Side-chain replacements in a minibinder against a Proteus mirabilis protein

The target is the colanic acid capsular biosynthesis activation protein of Proteus mirabilis.

Target sequence: MKILIIDECYFTRNGIRHFFLKKNVRHEIIDMSSIEEANHYINNSMPDIIFIDLTKYCREVAHCQHLQYFFSLTQECRLYLYIDANYPDKDRPIALTNNCFILAKRVLPWVLERTSTLTSRCQVFFPHL

Starting binder sequence: MSELIEELKKSYNSPNFRAQVVGLVIIAIAREAEKGLDPDDGVKVFKKVVAANKKYKEGKISEKEAKDKMYKLVLSYLKRKDQ

Predicted complex (target, then binder):
């Protein structure tokens, strides 16, 4: 699988990268620090799964354009939008659409366990209910 | 949320409004989550916004009808959260 990670935090990007590579060395991992960088990349290559830290972007309305453009390009990708948040105990991602999910950053390990088992380019993504 | 309300009003006349409002709602949901608040209200609004856009893409409503519905839904949500 091709995985794109968009997170300003180097430690978090490396944590997700190492988690996927530990499960399958054939995973293609690309990480970037900003949506602006990712918008340039997406035009040339479409990932299967995208992880995005929204924490920075929720604080500045100026990022709306970059988010809008990014989402217009990635409508068919599986998106995990995570936030460094302390909201009530939600232990699994919340579906915004069939392929776009929002979650607290602490839920990432649960998501990583379920997505990292997808090893074949011919496999269809079917998260268990 | 007054900042997001002003951005919504400013973007209404943009040719990209329908896509811009999607990003704006996601920002609002993320802000509520960062504050430790349950995102369920914002998620419900987001689903209604996407449904209106889908109806437009399916030819069931005009672009203006979809745009006005999306604007009203999001403005109402942001005003509730601005209090």
């Amino acid at each position: 699988m091709k995985i794109l990670i968009i997170d300003e935090c180097y430690f978090t990007r490396n944590g997700i990268r190492h988690f996927f590579l530990k499960k399958n060395v054939r995973h293609e991992i690309i990480d970037m620090s900003s949506i602006e960088e990712a918008n340039h990349y997406i035009n040339n290559s479409m990932p299967d799964i995208i992880f995005i830290d929204l924490t920075k972007y929720c604080r500045e309305v100026a990022h709306c354009q970059h988010l809008q453009y990014f989402f217009s390009l990635t409508q068919e990708c599986r998106l995990y939008l995570y936030i460094d948040a302390n909201y009530p105990d939600k232990d699994r991602p919340i579906a915004l659409t069939n392929n776009c999910f929002i979650l607290a950053k602490r839920v990432l390990p649960w998501v990583l366990e379920r997505t990292s088992t997808l090893t074949s380019r011919c496999q269809v993504f079917f998260p268990h209910l | 949320m007054s900042e997001l309300i002003e951005e919504l009003k400013k973007s209404y006349n943009s040719p990209n409004f329908r896509a811009q409002v999607v990003g704006l709602v996601i920002i609002a949901i993320a802000r509520e989550a960062e504050k430790g608040l349950d995102p369920d209200d914002g998620v419900k609004v987001f689903k209604k916004v996407v449904a209106a856009n889908k109806k437009y893409k399916e030819g069931k409503i005009s672009e203006k009808e979809a745009k006005d519905k999306m604007y009203k839904l999001v403005l109402s949500y942001l005003k509730r959260k601005d209090q």

All structures and binding outcomes described here are computed predictions, and none has been measured.

Variant 1 carries p.Asp38Asn, and predicted binding stays about level. Binder Asp38, in a loop, forms a salt bridge with target Lys90, whereas the neutral Asn38 only grazes target Pro88. This charge pair therefore seems to contribute little. The starting design remains the incumbent, the best design so far and the parent of each new variant.

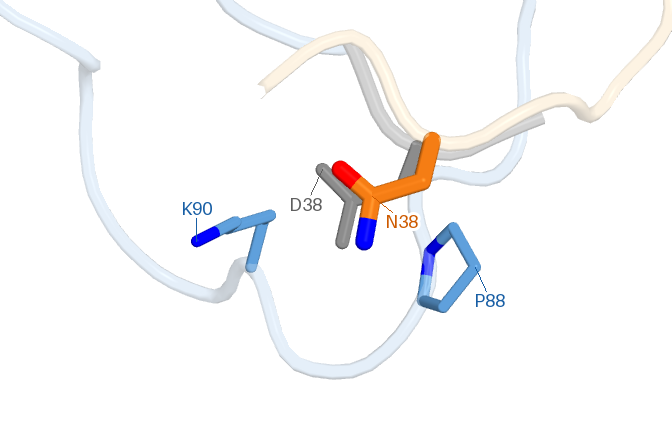
The p.Asp38Asn site, with the old side chain in gray, the new one in orange, and target Pro88 and Lys90 in blue. Each close-up shows one of several predicted models, with close polar atoms joined by dashes; some don't hold up in repeat predictions, and the text doesn't count them.

For variant 2, p.Ala19Asn + p.Phe46Leu, the prediction is better binding. In binder helix 2, Ala19 has no stable partner, while Asn19 rests against target Gln68. In helix 3, Phe46 lies on target Leu96 and Thr97, and the smaller, still hydrophobic Leu46 lies on Phe71 and Leu96. Elsewhere, binder Val22, Ile27 and Pro39 gain contacts with target Phe71, Val61 and Ile94, respectively, while binder Ile26, Ala30 and Arg31 lose their packing against target Leu81, Ile83 and Cys58. Neither replacement can be credited alone, and both pass into the new incumbent.

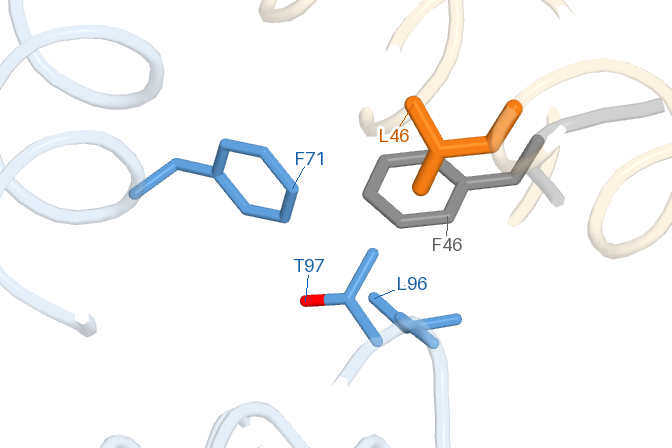
The p.Phe46Leu site with target Phe71, Leu96 and Thr97.

Relative to the incumbent, p.Asn19Met (variant 3) makes the modelled interaction neither clearly stronger nor weaker. The longer Met19 keeps the contact with target Gln68 and also reaches Ser72, without evident benefit. Binder Asn19 is retained.

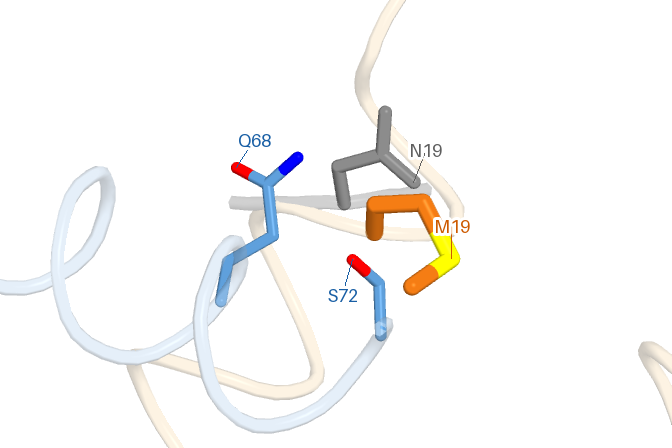
The p.Asn19Met site with target Gln68 and Ser72.

Given p.Leu24Ile + p.Asp38Glu, variant 4 is expected to bind about as well as the incumbent. Position 24, in binder helix 2, only brushes target Cys64 with either side chain, and Glu38 preserves the loop's salt bridge to target Lys90. Both replacements conserve chemistry and contacts, and neither is adopted.

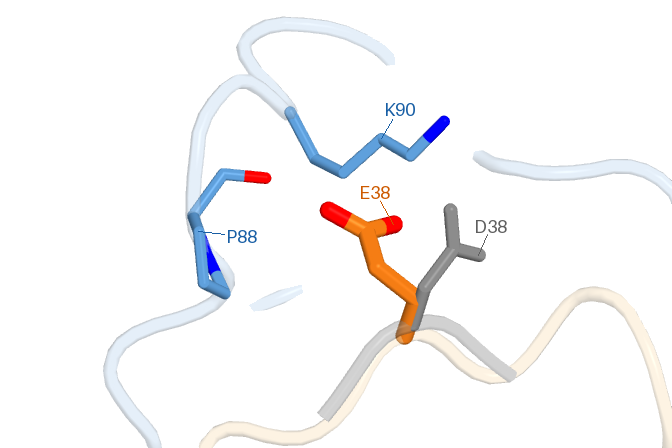
The p.Asp38Glu site with target Pro88 and Lys90.

With p.Leu4Met (variant 5), predicted binding holds steady. Leucine and methionine at this position in binder helix 1 both make only glancing contact with target Val61, so exchanging one hydrophobic chain for the other probably alters little. The incumbent stands.

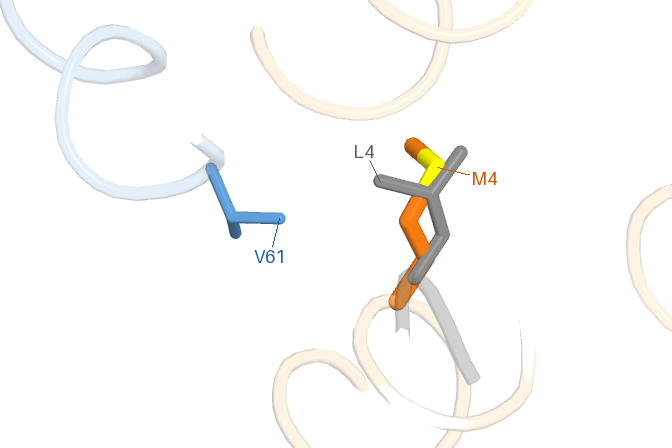
The p.Leu4Met site with target Val61.

For variant 6, p.Asn19Ser, the computed call is no real difference. The small, polar Ser19 lies against target Gln68 just as Asn19 does. Since asparagine, methionine and serine fare alike, this binder position appears tolerant of both size and polarity. Asn19 stays.

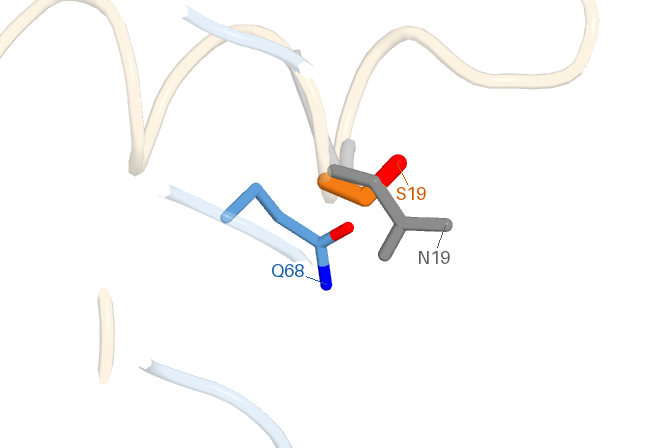
The p.Asn19Ser site with target Gln68.

Compared with the incumbent, p.Val43Met (variant 7) weakens the predicted interaction. Met43, in binder helix 3, meets the same target loop residues as Val43, Ile94 and Leu96, but the binder shifts on the target. Binder Asn19 moves from target Gln68 to Ser72, and binder Leu24 and Glu34 pick up target Gln68 and Cys58. Binder Glu7 and Val22 separate from target Val61 and Phe71. The longer chain may fit against this loop only by displacing the rest of the interface, and Val43 is kept.

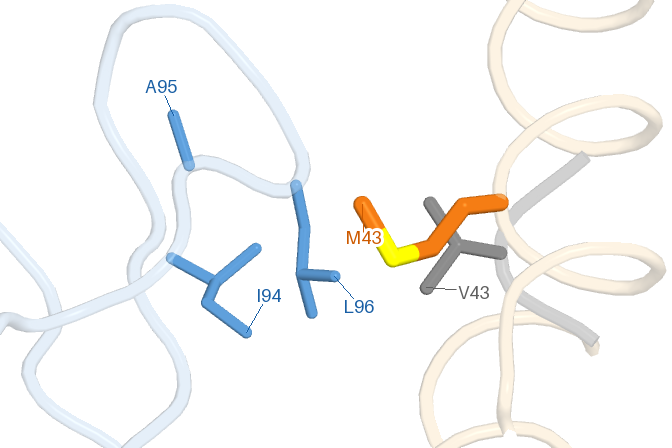
The p.Val43Met site with target Ile94, Ala95 and Leu96.

Given p.Asp40Glu, variant 8 is expected to roughly match the incumbent. Asp40, in binder helix 3, makes only marginal contact with target Lys90 in the incumbent, and Glu40 has no lasting partner. There is apparently little to lose here, and the replacement is not carried forward.

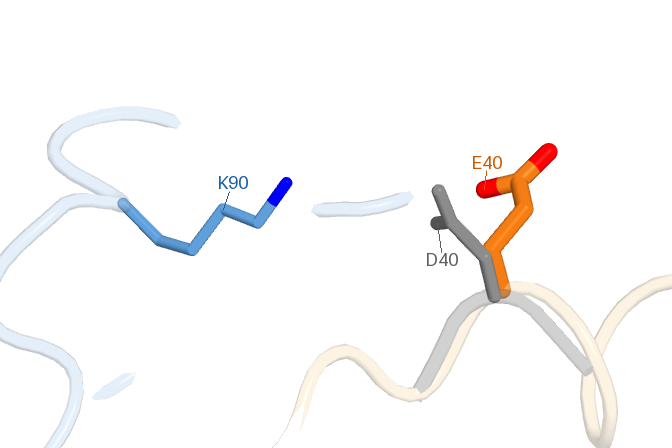
The p.Asp40Glu site with target Lys90.

Variant 9 carries p.Ile27Val + p.Lys47Glu, and predicted binding falls sharply. Ile27, in binder helix 2, sits against Cys58, Val61, Cys64 and Leu67 on the target's helical surface. Valine, one carbon smaller, keeps only the cysteines. In helix 3, Lys47 skims target Ala95 and Leu96, whereas the oppositely charged Glu47 makes no stable contact. The salt bridge from binder Asp38 to target Lys90 also disappears. Reduced hydrophobic packing at position 27 is a plausible cause, but it cannot be separated from the charge reversal. Both replacements are dropped.

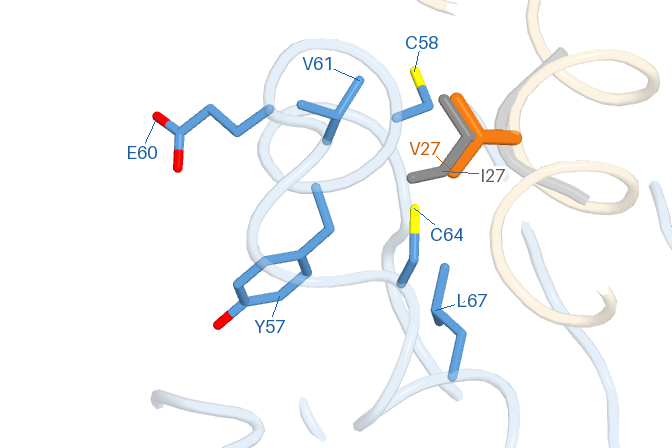
The p.Ile27Val site with target residues including Cys58, Val61, Cys64 and Leu67.

For variant 10, p.Val43Ile, the prediction is essentially no change. Ile43 retains target Ile94 and Leu96, although binder Pro39 loses its contact with Ile94. Set beside the methionine result, this suggests that the site accepts a compact, beta-branched side chain more readily than a long one. The incumbent keeps Val43.

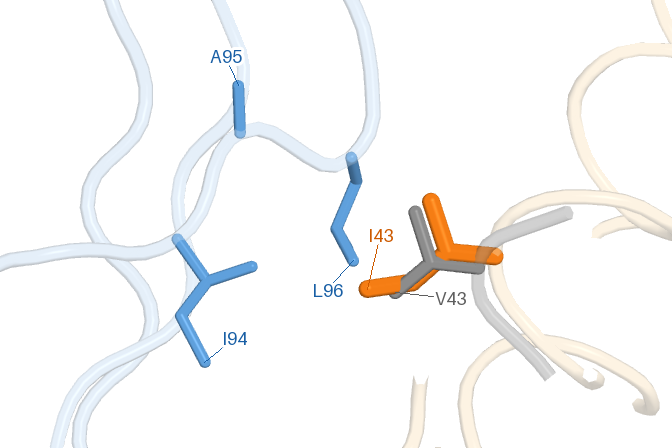
The p.Val43Ile site with target Ile94, Ala95 and Leu96.

Relative to the incumbent, p.Gly23Arg (variant 11) makes the modelled interaction far weaker. Gly23, in binder helix 2, lightly touches target Cys64, Leu67 and Gln68, while Arg23 lies against Gln68 and Phe71. Binder Ala30 regains target Ile83, but binder Asn19, Pro39 and Val50 lose target Gln68, Ile94 and Phe71, respectively. A long, charged side chain is probably hard to accommodate so close to a largely nonpolar surface. The variant is set aside.

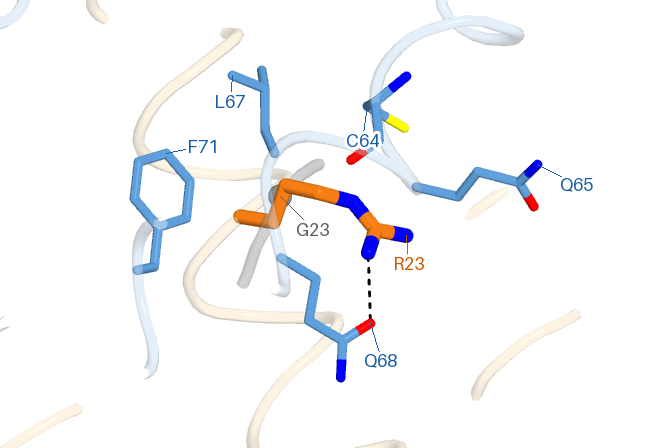
The p.Gly23Arg site with target Cys64, Gln65, Leu67, Gln68 and Phe71.

Given p.Glu34His, variant 12 is expected to bind on a par with the incumbent. Glu34, in binder helix 2, forms a salt bridge with target Arg59. His34 gives this up for faint contacts with target Thr55, Ile83, Asp84 and Ala85, while binder Arg31 settles back against target Cys58. The bridge may be dispensable, or the new contacts may offset its loss. Glu34 is retained.

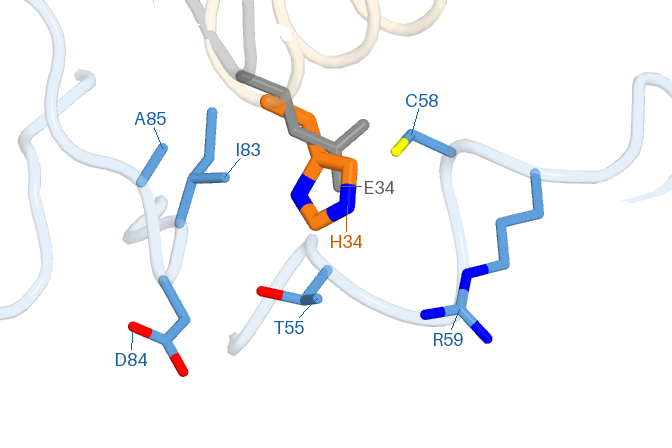
The p.Glu34His site with target Thr55, Cys58, Arg59, Ile83, Asp84 and Ala85.

With p.Gly23Asn + p.Ile29Val (variant 13), predicted binding goes down. In place of glycine's light contacts, Asn23 hydrogen-bonds to the backbone of target Cys64 and presses on Gln68 and Phe71. Further along binder helix 2, Val29 loses the slight contact Ile29 has with target Leu96 and Ile102. Binder Ile26 and Glu34 gain target Leu96 and Ala85, while binder Val22, Ile27 and Val43 lose target Phe71, Val61 and Leu96. The hydrogen bond may not repay the cost of burying a polar amide, although the replacement at position 29 could also be responsible. Neither is kept.

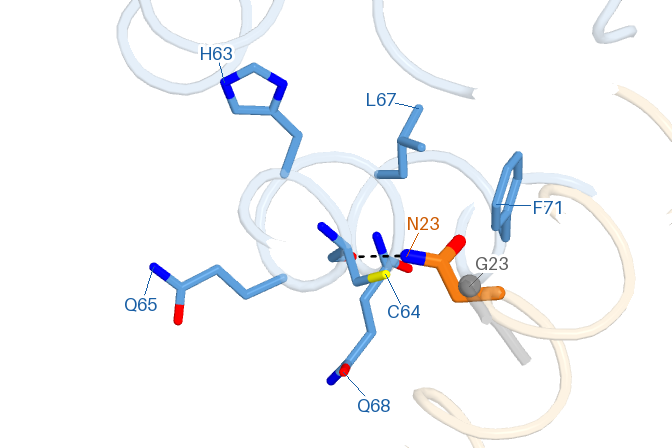
The p.Gly23Asn site with target residues including Cys64, Leu67, Gln68 and Phe71.

For variant 14, p.Ile26Asn + p.Asp40Tyr, the computed call is much worse binding. In the incumbent, Ile26 of helix 2 rests on target Phe71, and Asp40 grazes target Lys90. The variant cannot be placed reliably on the target, so there are no new contacts to interpret. A polar residue facing a hydrophobic patch is a likely liability, but the bulky tyrosine may also contribute. The incumbent is unchanged.

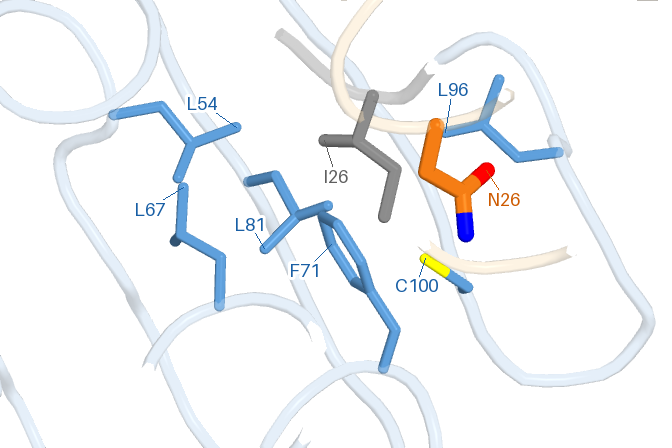
The p.Ile26Asn site with target Leu54, Leu67, Phe71, Leu81, Leu96 and Cys100.

Compared with the incumbent, p.Glu7Tyr (variant 15) strengthens the predicted interaction. Glu7, in binder helix 1, lies against target Val61, whereas Tyr7 covers both Val61 and Cys64. Binder Arg31 also regains its packing against target Cys58. An aromatic ring probably suits this nonpolar patch better than a carboxylate does. This variant becomes the incumbent.

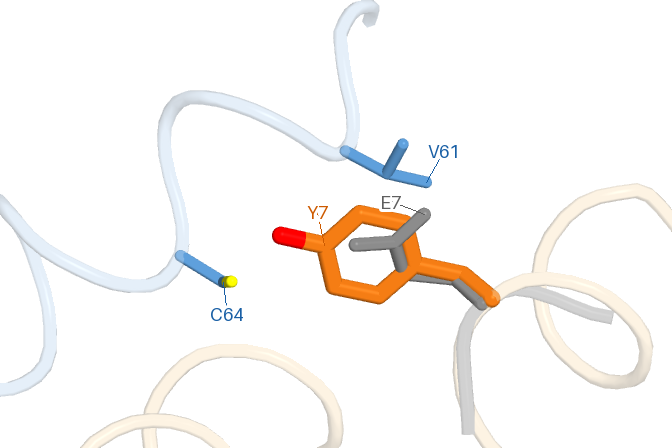
The p.Glu7Tyr site with target Val61 and Cys64.

Given p.Gly23Val, variant 16 is expected to surpass the incumbent in binding. In the Tyr7 background, Gly23 makes a backbone hydrogen bond to target Gln68. Val23 instead nestles among target Cys64, Leu67, Gln68 and Phe71. Binder Ile26 moves from target Phe71 to Leu96, and binder Val22 and Ile27 release target Phe71 and Val61. A compact, nonpolar side chain seems to fill the space glycine leaves, without the length and charge of arginine or the polarity of asparagine. Val23 joins the incumbent.

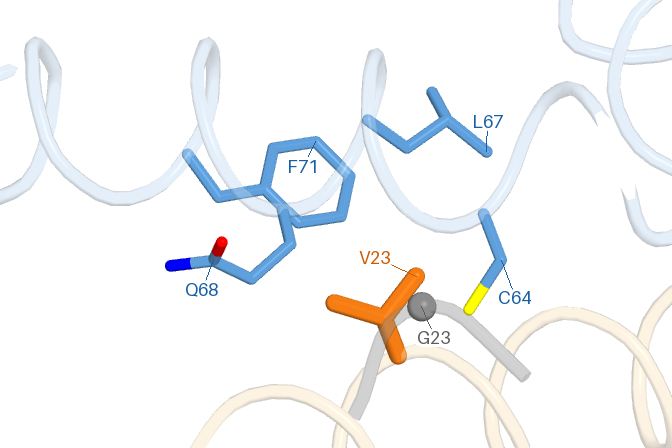
The p.Gly23Val site with target Cys64, Leu67, Gln68 and Phe71.

Variant 17 carries p.Lys79Glu, and predicted binding declines. The replacement reverses a charge in binder helix 4, where neither side chain has a persistent contact with the target. The contacts do not explain the result, and Lys79 is kept.

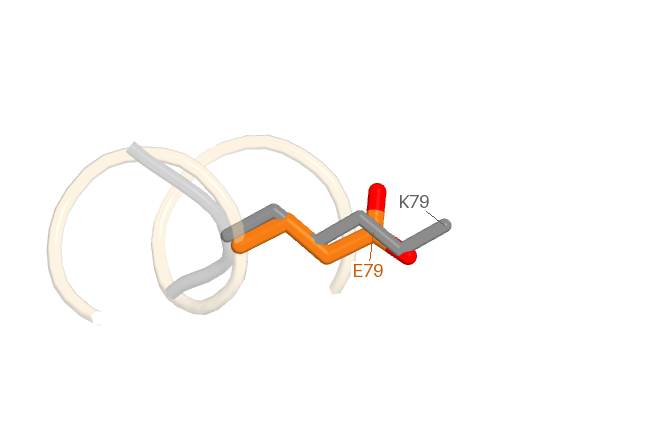
The p.Lys79Glu site, with no target residue near enough to be drawn.

The best design overall is variant 16, which carries p.Glu7Tyr + p.Ala19Asn + p.Gly23Val + p.Phe46Leu. It is predicted to bind far better than the starting design, and its interface is modelled with confidence.

Final binder sequence: MSELIEYLKKSYNSPNFRNQVVVLVIIAIAREAEKGLDPDDGVKVLKKVVAANKKYKEGKISEKEAKDKMYKLVLSYLKRKDQ

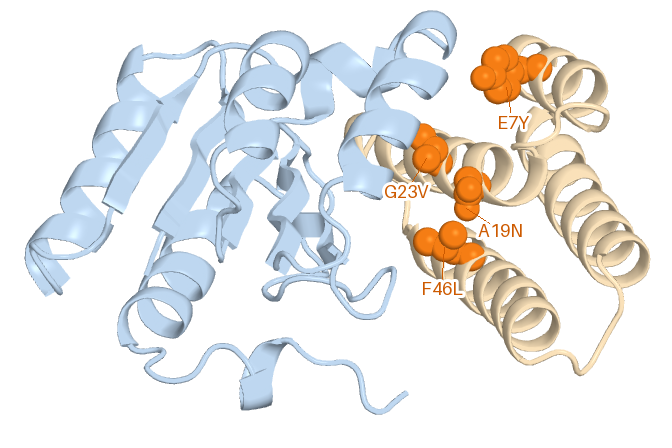
The whole final complex, with the target in pale blue, the binder in pale orange, and side chains that differ from the start as orange spheres.

The predictions favor a binder that covers the target's nonpolar helical surface, from Leu54 to Phe71, with closely fitting hydrophobic side chains. Binder helix 2 carries most of this interface through a compact valine at 23, isoleucine at 27 and alanine at 30, and an aromatic residue at binder position 7 extends the cover over target Val61 and Cys64. The target loop bearing Ile94 and Leu96 is met by binder Ile26, valine or isoleucine at 43, and Leu46, although Leu46 is introduced only together with Asn19. Binder position 19 accepts varied side chains, and the salt bridges from positions 34 and 38 can each be lost at little predicted cost.

The predictions disfavor a long, charged residue at binder position 23, methionine at 43 and, for no evident structural reason, glutamate at 79. On the less certain evidence of paired replacements, they also argue against a polar residue at 23 or 26 and a shorter side chain at 27.